# Mutating a minibinder against a DP-EP family protein

The starting design is a 67-residue minibinder, made of a strand, a long loop and two helices, that sits against a DP-EP family protein from Alteromonadaceae.

Target sequence: MTAPTINFTVSVDTTTNPVTYTIYDSQGNPTTDAVVVTIANTIITYTLRPDSSDLQFISPVIAGDPGHDLSVNISKDGQALTIIDSNADEEDISLKLVTVPKDKVYISPDPQVKNRPAGN

Starting binder sequence: RRNRIRIARGYAMPDLSAMTRDELRARREWALELRAEIDAATNKTGITEQDRRLVDEYLAEIDRRLA

The two are predicted to dock like this:
């Protein structure tokens, strides 16, 4: 359980159209470079920066992974996306990050079954 | 041997509550693009049914506000 880990942080600017994602490497520098994985079971993490903590990750859109080598896990609070590449095959994989607001104010209220006990 | 994982343009489903009608139309186009990407994804096990449901709900809410 000593697979390499490559850590990124992410800032999302939802005031722009289209929405702007900025990915920062482990040194804090913005990057647009592809992540190069040469070792099986490499762990890649994307963590939302505090300026974007009102958002949460949902499953990213993945293209170009016909062998299904990538597995995806999202932390319970939605702030960290973990990708494990189980196979170092020669593939160009497109990963499109997706976030939603934590409070989801645009979603209709849950069904009204909010019964209160008579004895409040 | 190596995989190259490229972060393409990302998507978000921002809060709709303060958007103008023009902003809602622009967000609708991005949500439709996201839905098409989910439907076309080659790694179907990497896309959850929840994601598709969330995009459909978002589109429905946009359409309700534009009605």
């Amino acid at each position: 359980m000593t697979a390499p880990t490559i850590n990124f942080t992410v800032s999302v600017d939802t005031t722009t159209n289209p929405v702007t994602y900025t990915i920062y490497d482990s040194q804090g520098n913005p990057t647009t470079d592809a992540v190069v994985v040469t070792i099986a079971n490499t762990i890649i993490t994307y963590t939302l920066r505090p300026d974007s903590s009102d958002l949460q990750f949902i499953s990213p859109v993945i293209a170009g992974d016909p062998g299904h080598d990538l597995s995806v896990n999202i932390s319970k609070d939605g702030q960290a996306l973990t990708i494990i590449d189980s196979n170092a095959d020669e593939e160009d994989i497109s990963l499109k990050l997706v976030t939603v607001p934590k409070d989801k104010v645009y979603i209709s209220p849950d069904p009204q079954v909010k019964n209160r006990p008579a004895g409040n | 041997r190596r995989n190259r994982i490229r972060i393409a343009r990302g998507y978000a489903m921002p809060d709709l509550s303060a958007m103008t009608r023009d902003e809602l139309r622009a967000r609708r186009e991005w949500a439709l693009e996201l839905r098409a990407e989910i439907d076309a994804a080659t790694n179907k096990t990497g896309i959850t049914e929840q994601d598709r449901r969330l995009v459909d709900e978002y589109l429905a809410e946009i359409d309700r506000r534009l009605a």

Every structure and binding effect here is a computed, presumably reasonable guess, and none has been measured.

The binder's strand pairs with target strands around V35 and I93, placing binder I5 and I7 against hydrophobic side chains. The long loop continues the backbone pairing as far as target T99. Helix 1 reaches the target loop from T14 to P18, while helix 2 lies along target I58, Y106 and I107.

Each variant is compared with the baseline, the best design so far. All mutations are in the binder.

## 1. L34Y

Problem: What happens when L34 in helix 1 becomes tyrosine?

Solution: Predicted binding is much stronger, and L34Y enters the baseline. Leucine rests on target V98, whereas tyrosine reaches both V98 and V61. Binder Y11 and E37 also gain contact with target V61, suggesting that the larger ring completes a cluster over these valines.

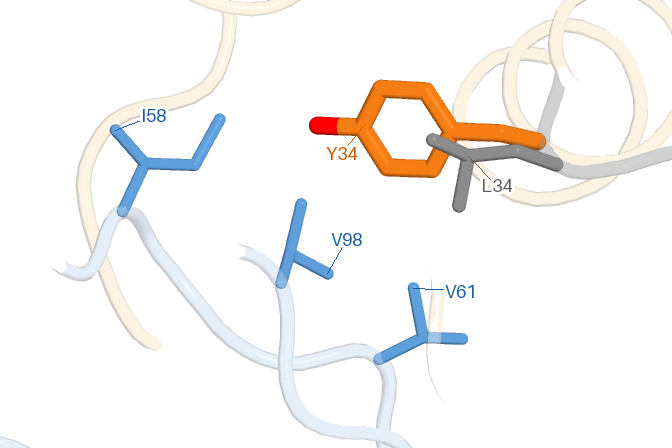
L34Y beside target I58, V61 and V98, with the old side chain gray, the new one orange and target residues blue. Only one of the repeated predictions is pictured each time, with dashes for its possible hydrogen bonds; some don't hold up in repeat predictions, and the text doesn't count them.

## 2. D51N

Problem: How does the design fare when D51N removes a negative charge from helix 2?

Solution: Predicted binding is far weaker, so D51 stays. The aspartate lies against target I58, but the variant cannot be placed reliably on the target. The two side chains are similar in size, so charge or hydrogen bonding may matter, though no new contacts can confirm this.

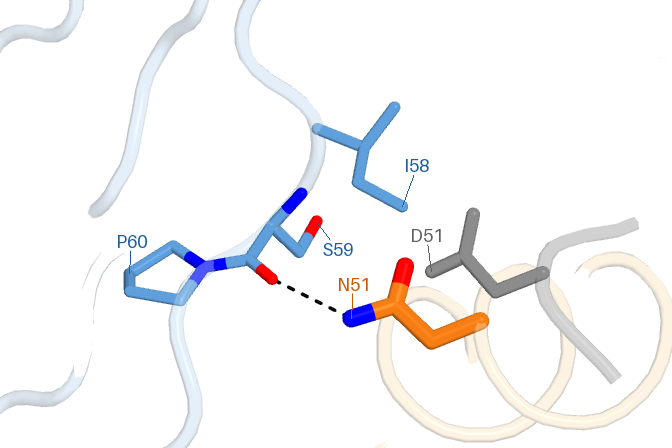
D51N with target I58, S59 and P60.

## 3. A26E

Problem: What follows from replacing A26 in helix 1 with glutamate?

Solution: Predicted binding is about the same, and the baseline keeps alanine. Alanine only grazes target N17, while glutamate rests against it and forms a hydrogen bond. That bond may merely repay the cost of taking glutamate away from water.

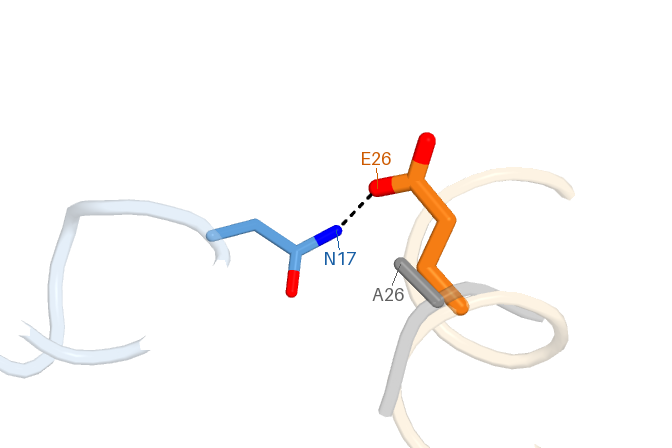
A26E next to target N17.

## 4. R27L

Problem: How does leucine compare with arginine at position 27 of helix 1?

Solution: R27L is predicted to impair binding severely and is dropped. Arginine donates hydrogen bonds to the backbone of target T14 and T16. Leucine's side chain cannot, and finds no lasting contact. Binder Y11, P14 and D51 also lose contacts, suggesting that R27 helps seat the wider interface.

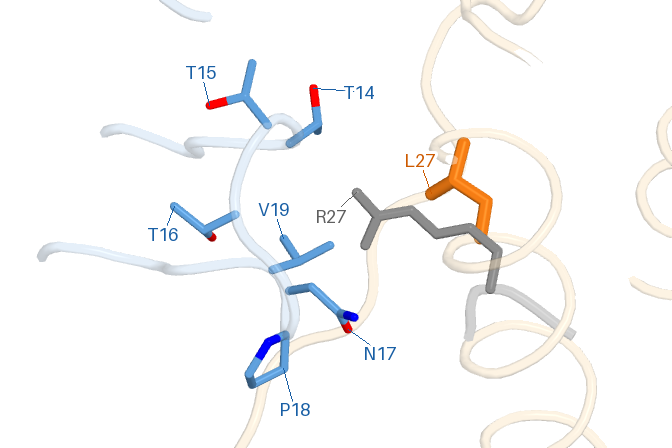
R27L beside the target loop from T14 to V19.

## 5. R27E

Problem: What if the same arginine becomes glutamate?

Solution: Predicted binding is again much weaker, and R27 remains. No dependable bound arrangement emerges. Like leucine, glutamate cannot replace arginine's hydrogen bonds to target T14 and T16, so this site probably needs a long donor rather than just any polar group.

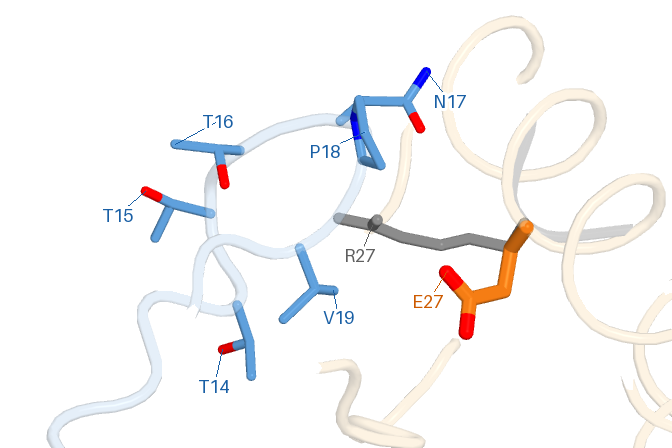
R27E laid onto the baseline's pose, with target T14 through V19.

## 6. P14L

Problem: What is the effect of exchanging P14 in the long loop for leucine?

Solution: The variant has weaker predicted binding and is set aside. Leucine touches target T14 and V19 just as proline does, so local contacts do not explain the result. Binder N3 loses its hydrogen bonds to target D89, and proline's rigid ring may help hold the chain in position.

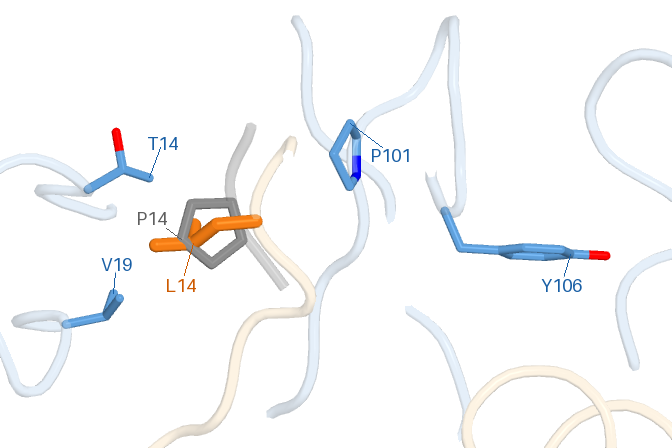
P14L among target T14, V19, P101 and Y106.

## 7. E61Y

Problem: E61Y puts an aromatic ring on helix 2. How does the design respond?

Solution: Binding is predicted to be far weaker, so E61 stays. Glutamate only brushes target Y106. Tyrosine instead meets target P109, as does binder R64, while binder P14 leaves target V19. The ring may pull the helix into a less suitable position, but the contacts hardly account for so large a loss.

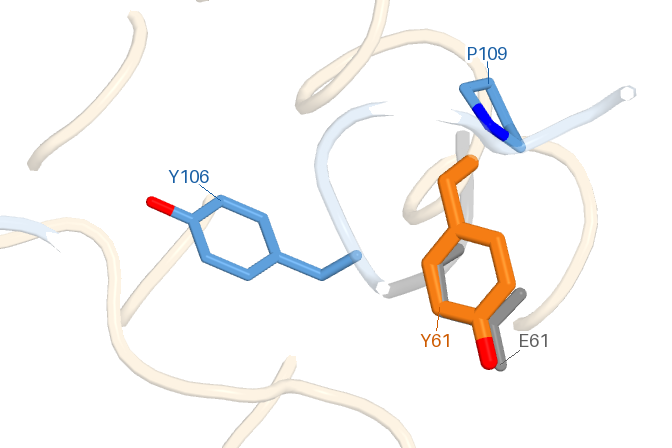
E61Y with target Y106 and P109.

## 8. P14Y

Problem: What does tyrosine do in place of the loop's P14?

Solution: It is predicted to impair binding, and proline is retained. Tyrosine keeps the contact with target T14 but trades V19 for L55. With both an aliphatic and an aromatic replacement falling short, proline's compact shape or backbone constraint seems the likely advantage.

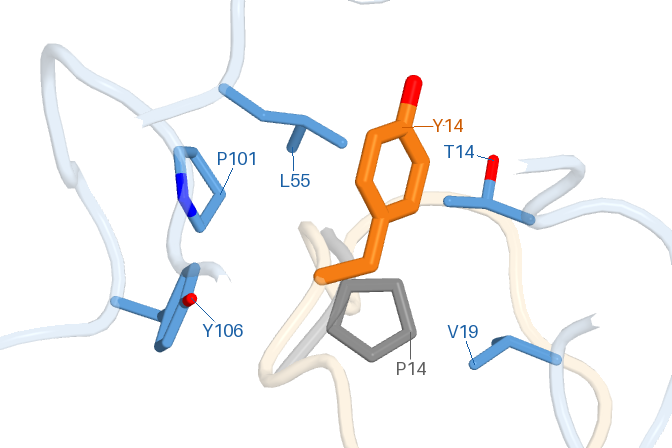
P14Y near target T14, V19 and L55.

## 9. R9I

Problem: How does the design fare with isoleucine replacing R9 in the long loop?

Solution: Predicted binding is weaker, and the baseline stands. Arginine lies against target P18, whereas isoleucine loses that contact and only skims target K96. Binder Y11 and E37 also come away from target V61. The shorter, branched side chain probably cannot reach the proline.

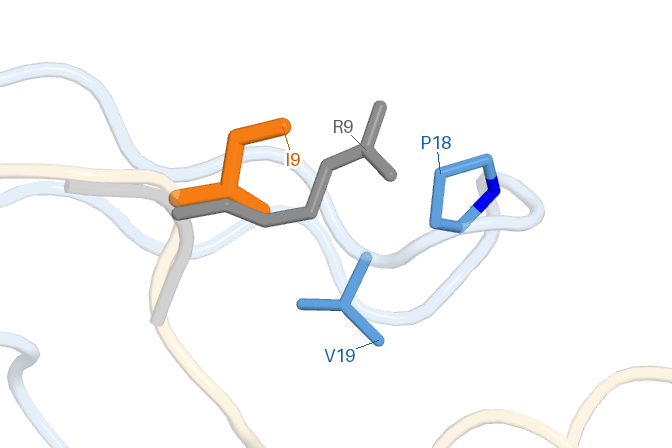
R9I beside target P18 and V19.

## 10. W30N

Problem: W30N swaps a large ring in helix 1 for a small amide. What results?

Solution: The mutation is predicted to improve binding and joins L34Y in the baseline. Tryptophan leans on target P18, while asparagine hydrogen-bonds to target N17. A compact polar group may suit this loop better, even though binder Y11 loses contact with target V61 and binder P14 with target V19.

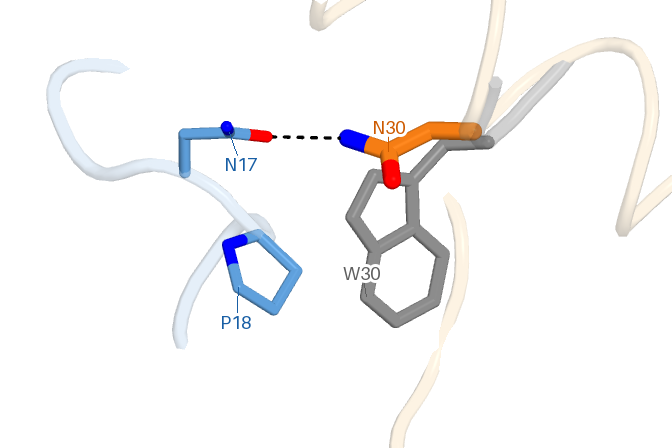
W30N with target N17 and P18.

## 11. D51N

Problem: What does D51N in helix 2 do on the baseline that now carries W30N?

Solution: Predicted binding is weaker, and aspartate is kept. Here D51 hydrogen-bonds to target S59. Asparagine bonds to that residue's backbone and touches target I58, but binder G46 loses its own backbone bond to S59. Both D51N variants suggest that the carboxylate better supports this region's arrangement.

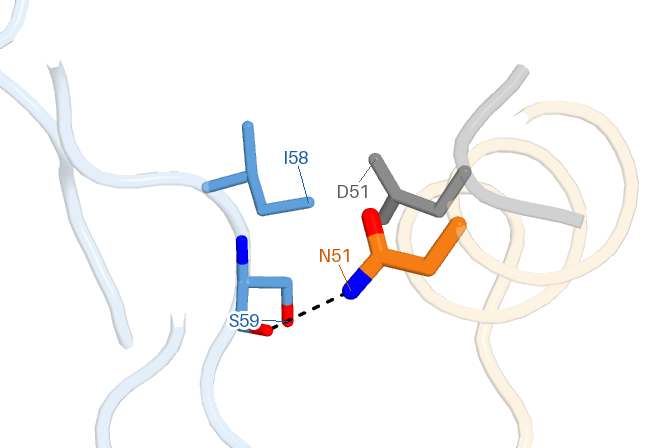
D51N beside target I58 and S59.

## 12. E57R

Problem: What comes of reversing a charge on helix 2 with E57R?

Solution: Predicted binding is stronger, and E57R is carried forward with L34Y and W30N. Glutamate rests on target I107, while arginine makes only glancing contact with Y106 and I107. The benefit may be indirect, because binder D15 gains a salt bridge to target K104.

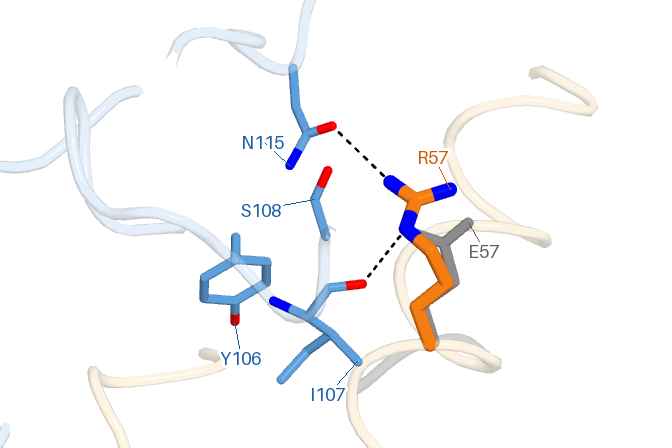
E57R among target Y106, I107, S108 and N115.

## 13. A26E

Problem: How does A26E behave in helix 1 now that nearby binder position 30 is asparagine?

Solution: Predicted binding is essentially unchanged, so alanine stays. Glutamate again turns a faint touch on target N17 into packing and a hydrogen bond. In both backgrounds, this added polar contact brings no clear benefit.

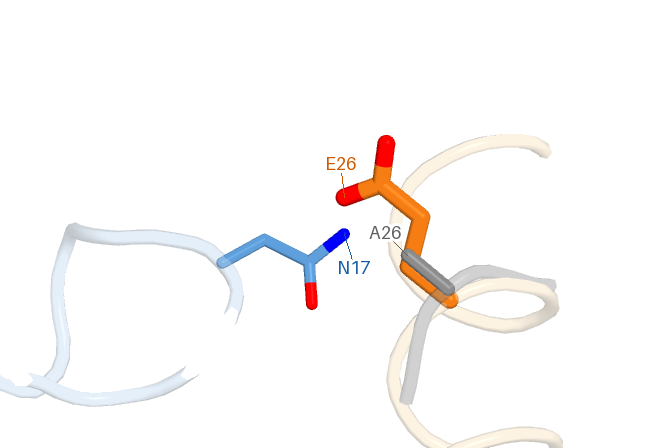
A26E alongside target N17.

## 14. Y11V

Problem: What happens when Y11 in the long loop becomes valine?

Solution: The mutation is predicted to impair binding greatly and is discarded. Valine preserves the backbone hydrogen bonds to target Y21, L97 and T99, along with packing against K96 and V98. However, target V61, which binder Y11 and E37 both touch in this baseline, loses both partners. The ring probably fills space that valine cannot, although W30N shows that losing Y11's contact with V61 is not always costly.

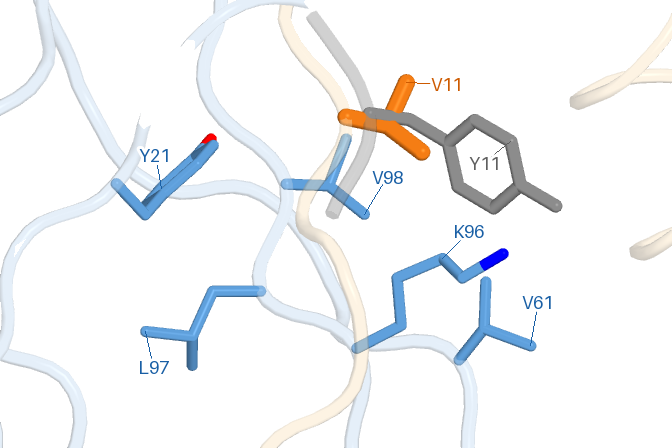
Y11V with target Y21, V61, K96, L97 and V98.

## 15. I7V

Problem: I7V shortens a strand side chain by one carbon. What is the effect?

Solution: Predicted binding holds about level, and the baseline keeps isoleucine. Valine loses target L95 but still meets I23, Y46 and L97, which apparently covers enough of this hydrophobic patch.

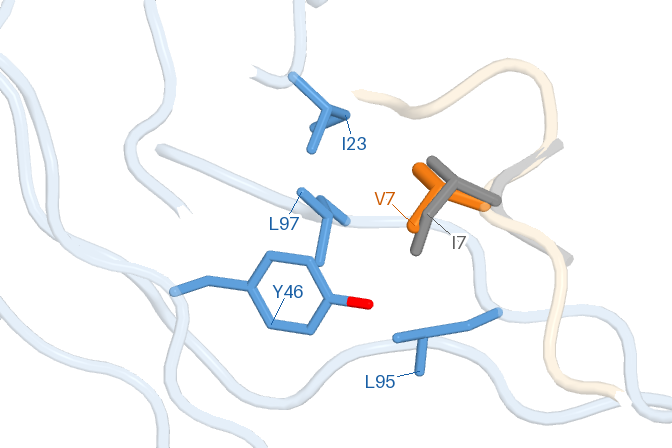
I7V among target I23, Y46, L95 and L97.

## 16. R2K

Problem: How does lysine compare with R2 in the strand?

Solution: There is little change in predicted binding, and R2 remains. Arginine lies across target V36 and T38, while lysine touches only V36. Lysine keeps the positive charge and a long flexible stem, and the T38 contact seems dispensable.

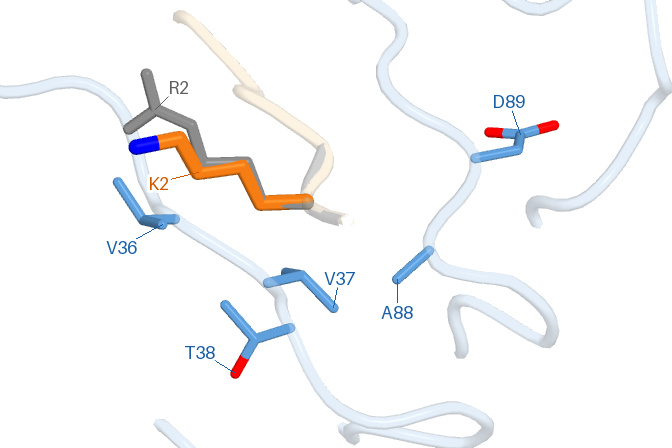
R2K near target V36, V37, T38, A88 and D89.

## 17. A12V

Problem: What follows when A12 in the long loop becomes valine?

Solution: Predicted binding is much weaker, so alanine is retained. Alanine touches target V19, and valine adds T14, L55 and T99. Meanwhile, binder E37 leaves target V61, and binder N43 loses hydrogen bonds to target D65 and H68. The added contacts may reflect crowding that shifts the rest of the binder.

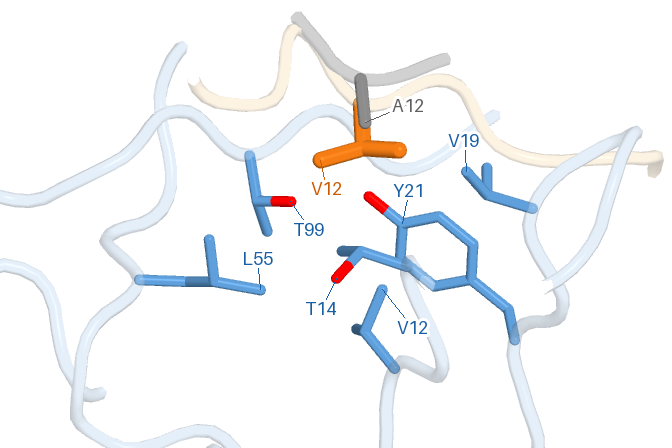
A12V among target V12, T14, V19, Y21, L55 and T99.

## 18. R9L

Problem: What does leucine do in place of the loop's R9?

Solution: R9L is predicted to impair binding and is not adopted. Like isoleucine, leucine gives up target P18 and scarcely reaches K96. Since the two branch differently yet fare alike, arginine's length or charge is probably what matters.

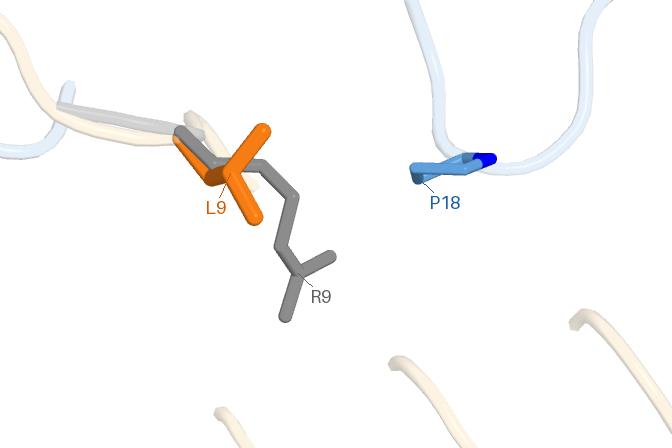
R9L next to target P18.

## What this target wants from a binder

The best design carries L34Y, W30N and E57R. Its predicted binding is much stronger than the starting design's, and its interface is modelled with confidence.

Final binder sequence: RRNRIRIARGYAMPDLSAMTRDELRARRENALEYRAEIDAATNKTGITEQDRRLVDRYLAEIDRRLA

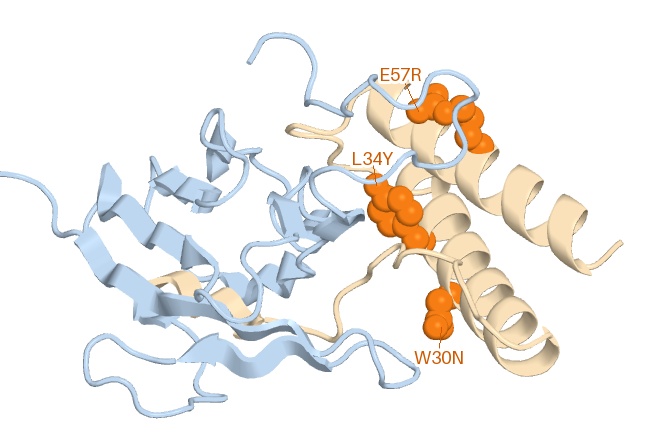
The final complex, with the target pale blue, the binder pale orange and the side chains that differ from the start as orange spheres.

The predictions favor a binder whose strand and long loop pair with the target's backbone, with hydrophobic side chains at binder positions 5 and 7. They favor tyrosines at binder positions 11 and 34, covering target V61 and V98. Along the target loop from T14 to V19, they prefer binder arginines at 9 and 27, a small alanine at 12, proline at 14 and a compact hydrogen-bonding asparagine at 30. On helix 2, they favor aspartate at 51 and arginine at 57.

Glutamate at binder position 26, valine at 7 and lysine at 2 each make little predicted difference. The predictions argue against added bulk at 12 or 14, valine at 11, aliphatic residues at 9, loss of the donor at 27, asparagine at 51 and tyrosine at 61, even where such mutations create new contacts.